# Substitutions in a nanobody against a PilZ domain protein

The target is a PilZ domain-containing protein from Gammaproteobacteria: MPPLENADKPVKTNRKIILSGKNGQAHALLVDLSAQHAGVISQRGAKEGTELELIFEIPAFKQFVTLALSAVVSHRHRAKEGVYLKFSFTRNTPEEQAALEDFLAYKHRLLEMGRQQAHPHESLE

The starting binder is a 115-residue nanobody: QVQLVESGGALVQPGGSLRLSCAASGFTIRGAVLRWYRQAPGKEREWVAGMSSLGSSTSYEDSVKGRFTISRDDARNTVYLQMNSLKPEDTAVYYCNVIRVEEYWGQGTQVTVSS

The two are predicted to dock like this:
């Protein structure tokens, strides 16, 4: 397989996520994901610059893998179902990076196959 | 039935060693984040050690670095904490924590280090 050419390109997801910090944990919804960022819908707001641990499960390497990533809130805004929080990952181990890349590569291939099947003559690289 | 059961806690002299085990049943630890916590009398529970989902990254609280080692045996569905060079300040109830989609905790095992 060729290496990921656009690892920061987010994919949409709809996965349960736990936001963990000094004041406890909150359950939220992971709505987009890339190799460097995560988008989360939460009922609790958080100020930009807040550091939290993001805990969520993705399929990678033909199994389910839980990631526990350190991240900082880089942007926020109101959303229909709560507050949208954009997190920038502050630390990735090689294991975490490999799992993210495996998941993202699969998701990006599915999206490209869908575009080619639906609009083959209009597909853009 | 989903369950985590810690074992191996004991009374031990300073400088001694213990190995704690945490056996999981009803779910697999494969792909899970693994952690140990401890709670000494009159203190809040504190994180002691952690291991990433596939086992390539470990981390430790400063006071136990070089003395404690977290490990996993996915085939036996068991988490371990090897504790060496034990000190009286290591006296605590030790808890296993396993995180998949849900977070699981054991009931704890008592470690007492005294002369």

The site spans strands bearing target Glu53, Ile55, Glu57 and Thr66, and a helix bearing Glu95 and Glu96. The nanobody's three binding loops, CDR1 to CDR3, all touch it. Residues are numbered sequentially, not by an antibody scheme. All structures and binding effects here are model predictions, and experiments might disagree.

## Round 1: R100Q

R100Q, in CDR3, probably makes a far worse binder than the starting design. Binder Arg100 forms a salt bridge with target Glu57, and the variant has no reliable docked position. Glutamine can hydrogen-bond but is neutral, suggesting that the charge matters.

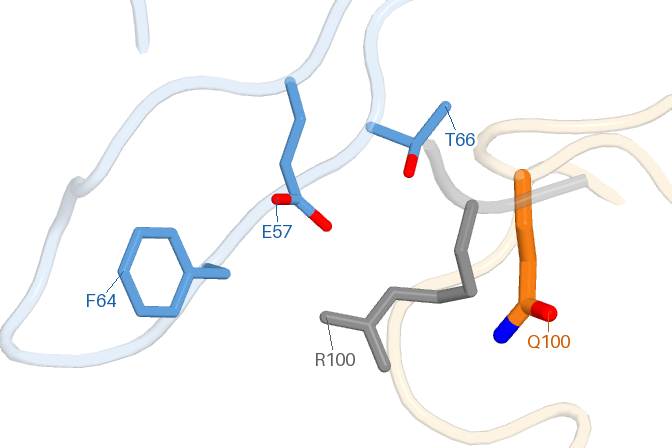
R100Q near target Glu57, with the old side chain gray, the new one orange and target residues blue. Only one of the repeated predictions is pictured each time, with dashes for its possible hydrogen bonds; a bond that most other predictions lack is treated as absent in the text.

## Round 2: R100P + V101E

For R100P + V101E, the model expects binding to fall sharply. No convincing complex emerges. Proline removes the bridge to target Glu57, while glutamate replaces binder Val101, which rests against that same acid. Lost attraction and new repulsion may both contribute.

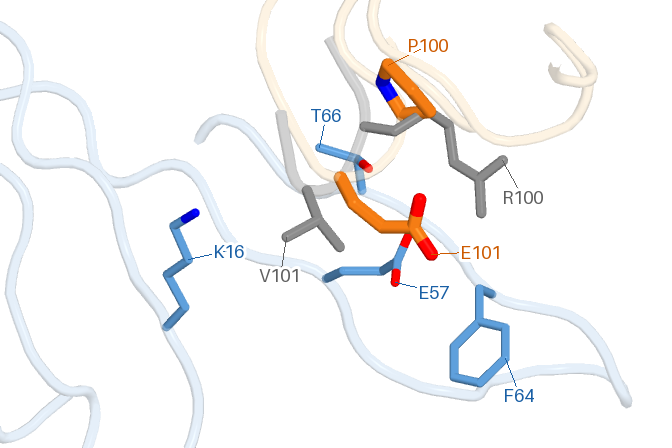
R100P + V101E overlaid on the earlier pose, near target Lys16 and Glu57.

## Round 3: A32D + L54S + S56R + S57G

A32D + L54S + S56R + S57G is predicted to be strongly affinity-reducing. In CDR2, Leu54 lies against target Phe61 and Glu95, Ser56 hydrogen-bonds to Glu95, and Ser57 touches Thr93. CDR1's Ala32 grazes target Thr66. The variant's placement is uncertain, and no substitution can be singled out.

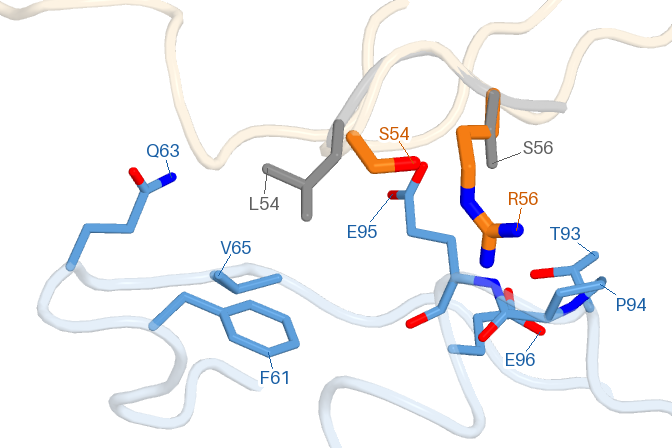
L54S and S56R overlaid on the earlier pose, near target Phe61 and Glu95.

## Round 4: R30K + G31R + A32M + S53L

The computed effect of R30K + G31R + A32M + S53L on binding is severely detrimental. Binder Gly31 and Ser53 both hydrogen-bond to the backbone of target Thr66. Leucine lacks serine's hydroxyl, and the added bulk may crowd this strand, though the model offers no dependable complex to inspect.

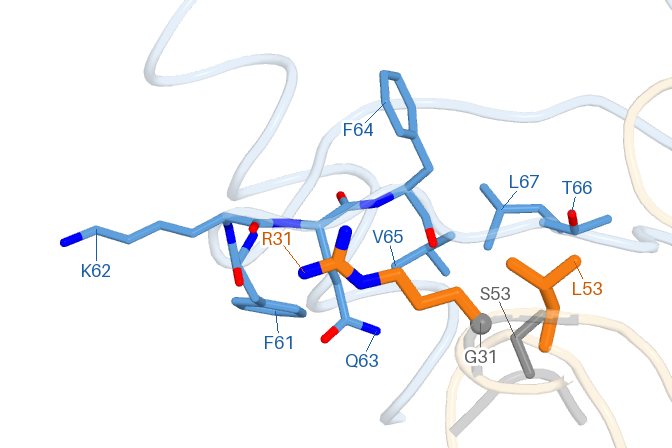
G31R and S53L overlaid on the earlier pose, near target Phe64 and Thr66.

## Round 5: G31D + L54V + G55F + R100D

G31D + L54V + G55F + R100D probably gives a much weaker binder. Docking again becomes unreliable. Aspartate at binder position 100 would face target Glu57 with a like charge, a plausible cause, but the substitutions also alter residues that bond to target Thr66 and Glu95.

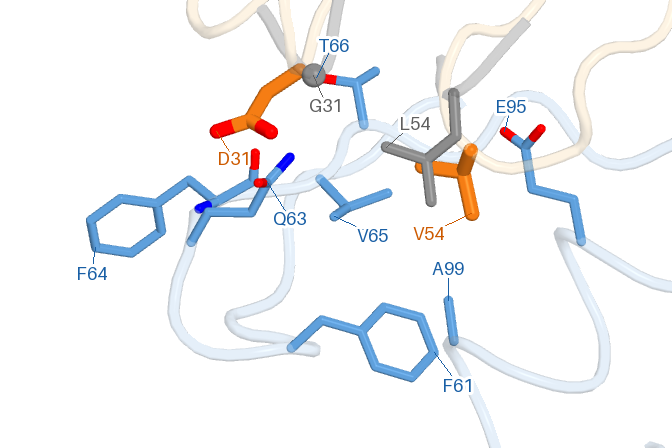
G31D and L54V overlaid on the earlier pose, near target Thr66 and Glu95.

## Round 6: L54V + S56G

For L54V + S56G, the model expects binding to rise, and this variant becomes the current lead. Binder Val54 sits against target Val65, Glu95 and Glu96, leaving Phe61 behind. Both substituted positions lose their hydrogen bonds to Glu95, while binder Arg100 gains a backbone hydrogen bond to target Thr66. A better-seated CDR2 may outweigh those losses.

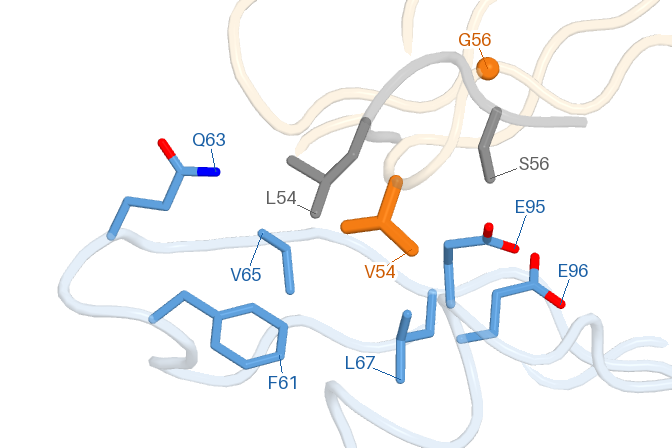
L54V + S56G near target Val65, Glu95 and Glu96.

## Round 7: R35Q + G55R

R35Q + G55R is predicted to reduce affinity greatly relative to the current lead. CDR1's Arg35 forms a salt bridge with target Glu53, whereas CDR2's Gly55 only brushes Glu95. The variant finds no settled position, perhaps because glutamine cannot supply that charge.

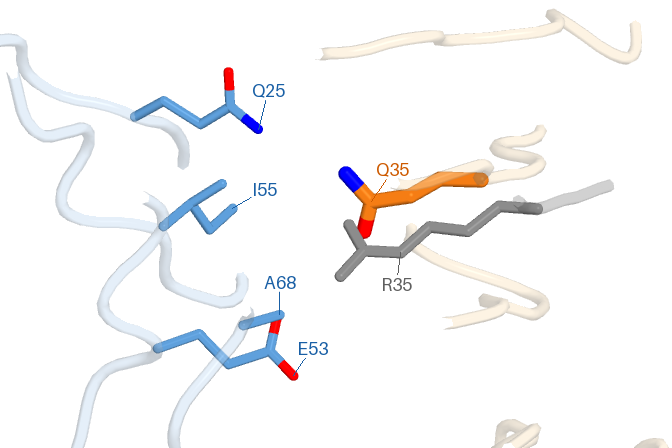
R35Q near target Glu53 and Ile55.

## Round 8: R35L + G55N

The modelled effect of R35L + G55N on binding is strongly detrimental. Leucine offers target Glu53 no polar partner, and the complex is again uncertain. Because this round and the previous one both replace binder Gly55 too, neither isolates Arg35.

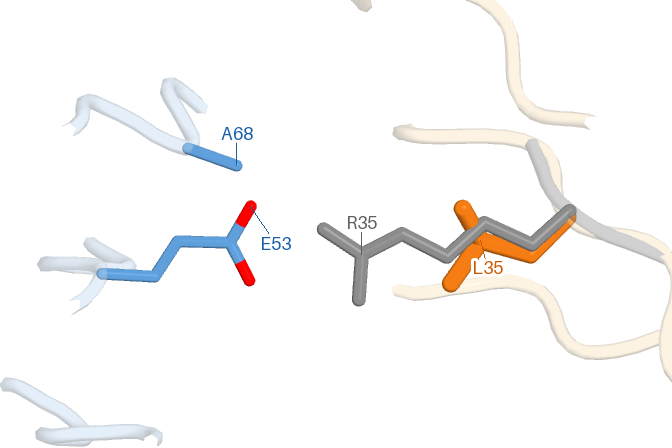
R35L overlaid on the earlier pose, near target Glu53 and Ala68.

## Round 9: S53R + V54L

S53R + V54L probably yields a far poorer binder. It cannot be placed reliably. Leucine was accommodated at position 54 in the starting design, so suspicion falls on arginine, which may be too large where binder Ser53 meets the backbone of target Thr66.

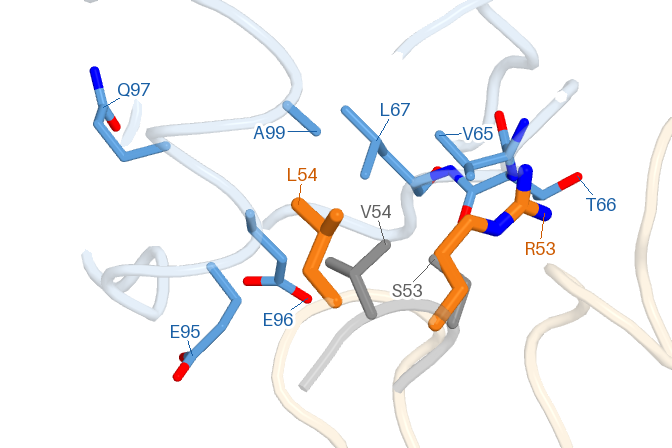
S53R + V54L overlaid on the earlier pose, near target Thr66 and Glu95.

## Round 10: G31Q + I99D

For G31Q + I99D, the model expects binding to drop steeply. No credible arrangement remains. Aspartate replaces the hydrophobic contact of CDR3's Ile99 with target Ile55, putting an acid near an already acidic surface. Glutamine could also disturb binder Gly31's backbone pairing with target Thr66.

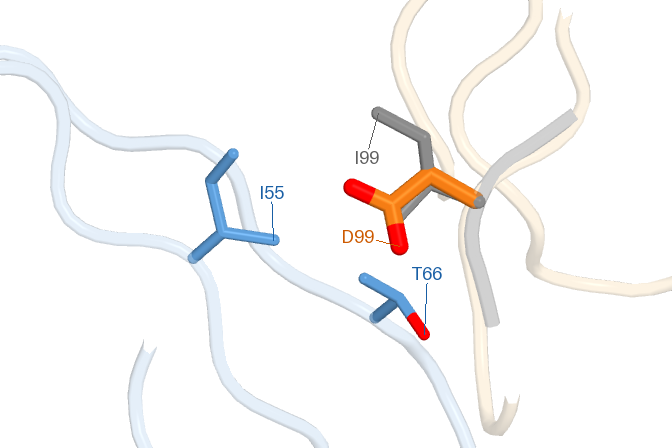
I99D overlaid on the earlier pose, near target Ile55 and Thr66.

## Round 11: S52R + E102D

S52R + E102D is predicted to be affinity-enhancing and becomes the current lead. Binder Ser52 scarcely reaches target Glu96, but arginine forms a salt bridge with it and lies against Thr93. In CDR3, Asp102 turns a glancing contact with target Lys16 into another salt bridge. Either charge pair, or both, could explain the gain.

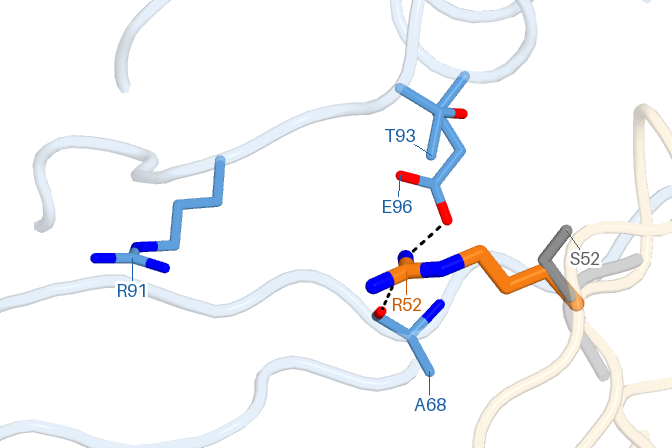
S52R near target Thr93 and Glu96.

## Round 12: V101A

The computed effect of V101A on binding is favorable, so it is carried forward. Alanine keeps the contact with target Glu57 but gives up Lys16. Binder Arg35 and Tyr37 gain hydrogen bonds to target Ser20 and Gln25, respectively, and binder Arg52 bridges to Glu53. The Arg52 contact with target Thr93 and the Arg100 bond to target Thr66 disappear. The smaller side chain may let the nanobody settle differently.

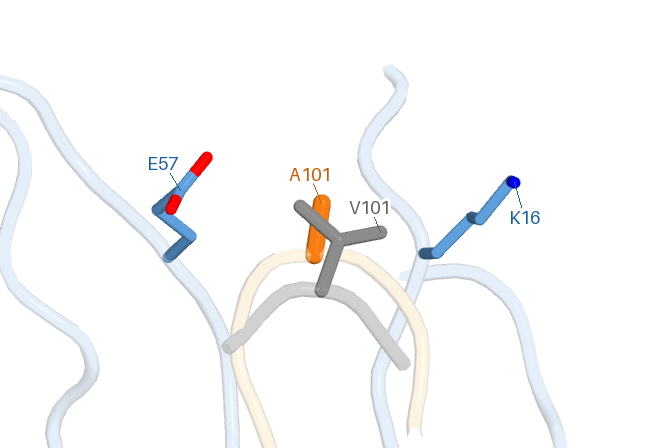
V101A near target Lys16 and Glu57.

## Round 13: V33T

V33T, in CDR1, probably makes a worse binder than the current lead. Valine packs against target Thr66, while threonine only skims Ile55, Thr66 and Ala68. Binder Gly31 and Ser53 add contacts with Thr66, apparently without compensating. Since valine and threonine are similar in shape, this spot seems to prefer a nonpolar surface.

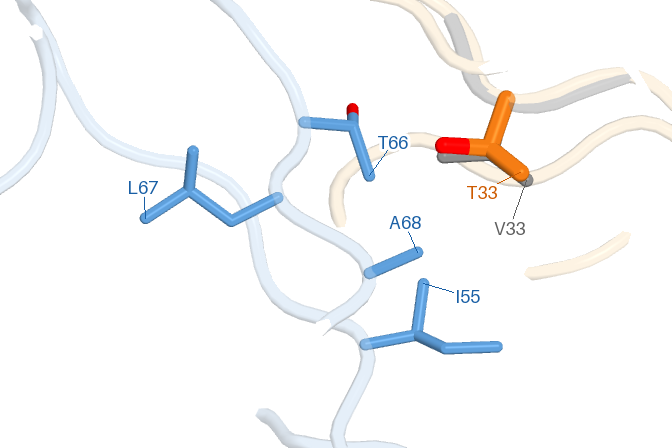
V33T near target Ile55, Thr66 and Ala68.

## Round 14: G31P

For G31P, the model expects binding to hold, and the current lead is unchanged. Proline preserves backbone pairing with target Thr66 and adds contact with Phe64. Binder Val33, Ser53 and Arg100 gain packing, but Ile99 loses its backbone bond to target Thr66 and Ala101 leaves Glu57. Gains and losses appear to cancel.

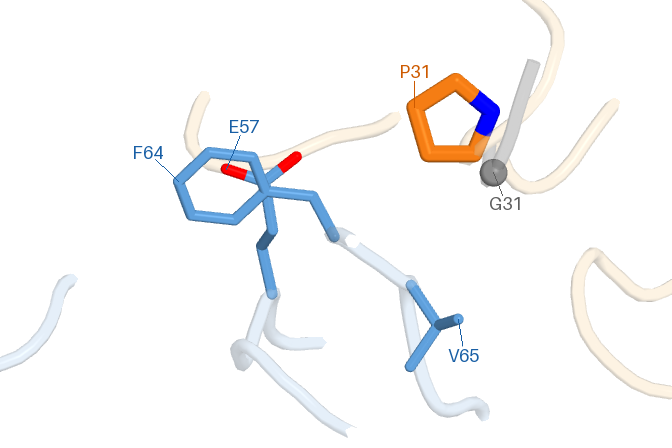
G31P near target Phe64 and Val65.

## Round 15: R30S + L34A + S53G + N97K

R30S + L34A + S53G + N97K is predicted to enhance affinity and becomes the current lead. In CDR3, Lys97 hydrogen-bonds to target Gln25, which asparagine hardly reached, and Glu103 now does likewise. Binder Ser30 grazes target Gln63 and Phe64, Ala34 makes no steady contact, and Gly53 gives up serine's bond to Thr66.

Binder Arg52 regains target Thr93 and Arg100 packs against Glu57, while the bonds gained in round 12 vanish. Anchoring at Gln25 may explain the improvement, but no substitution is tested alone.

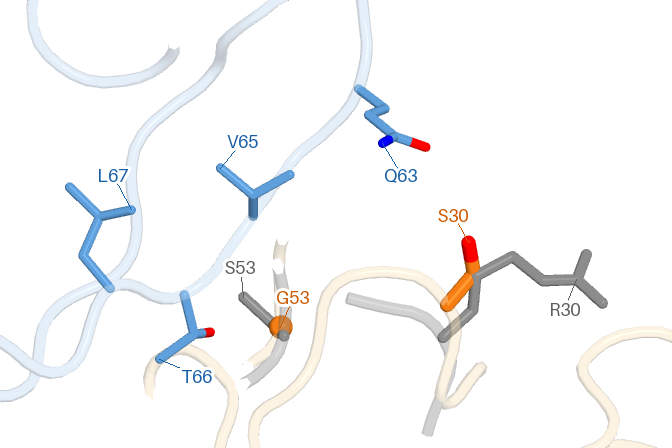
R30S and S53G near target Gln63 and Thr66.

## Round 16: G31I + R100G

The modelled effect of G31I + R100G on binding is severely detrimental. Binder Ile31 retains backbone pairing with target Thr66, and Val54 gains contact with Leu67. However, Gly100 cannot bridge to target Glu57, Ala101 loses that residue too, and Ile99 loses its bond to Thr66. As in round 1, removing Arg100 is the likely cause.

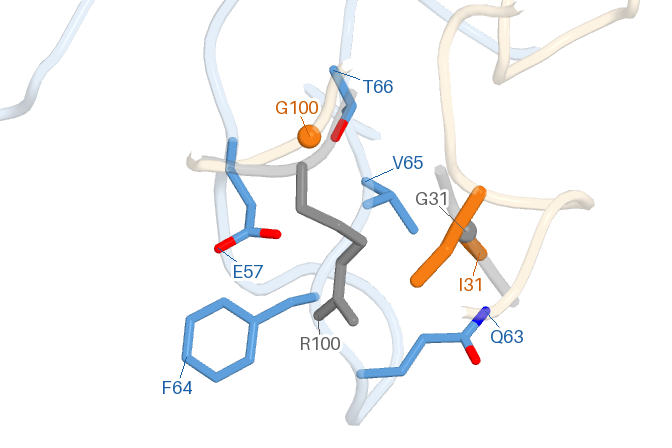
G31I + R100G near target Glu57 and Thr66.

## The final design

The best design comes from round 15 and is predicted to bind far better than the start, with a confidently modelled interface. It carries R30S + L34A + S52R + S53G + L54V + S56G + N97K + V101A + E102D.

Its sequence is: QVQLVESGGALVQPGGSLRLSCAASGFTISGAVARWYRQAPGKEREWVAGMRGVGGSTSYEDSVKGRFTISRDDARNTVYLQMNSLKPEDTAVYYCKVIRADEYWGQGTQVTVSS

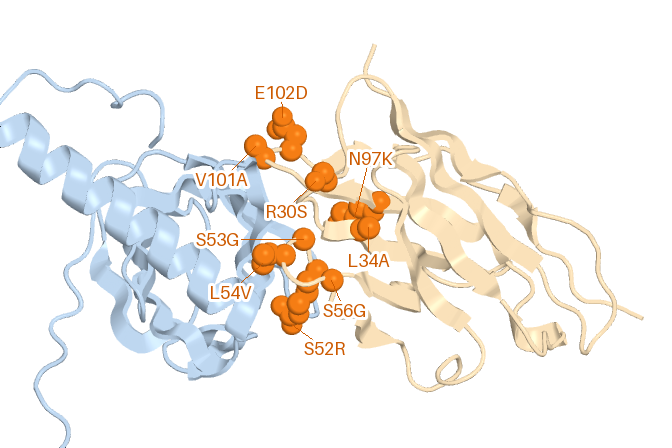
The final complex, with the target pale blue, the binder pale orange and substituted side chains as orange spheres.

## What this target wants from a binder

The predictions favor complementary charges: binder Arg100 against target Glu57, Arg35 against Glu53, Arg52 against Glu96, and Asp102 against Lys16. The evidence is firmest for Arg100, the only one of these substituted alone.

They also favor nonpolar packing, with binder Val33 on target Thr66, Ile99 on Ile55, and Val54 on Glu95 and Ala99. The backbones of binder residues 31 and 99 hydrogen-bond to target Thr66, with glycine or proline acceptable at 31. Long polar side chains at binder positions 97 and 103 reach target Gln25, and alanine outperforms valine at 101.

The predictions argue against replacing Arg100 or making position 33 polar. Less certainly, because these substitutions come only in combinations, they disfavor losing Arg35, placing acids at 99 or 101, and adding bulk at 53 or 55.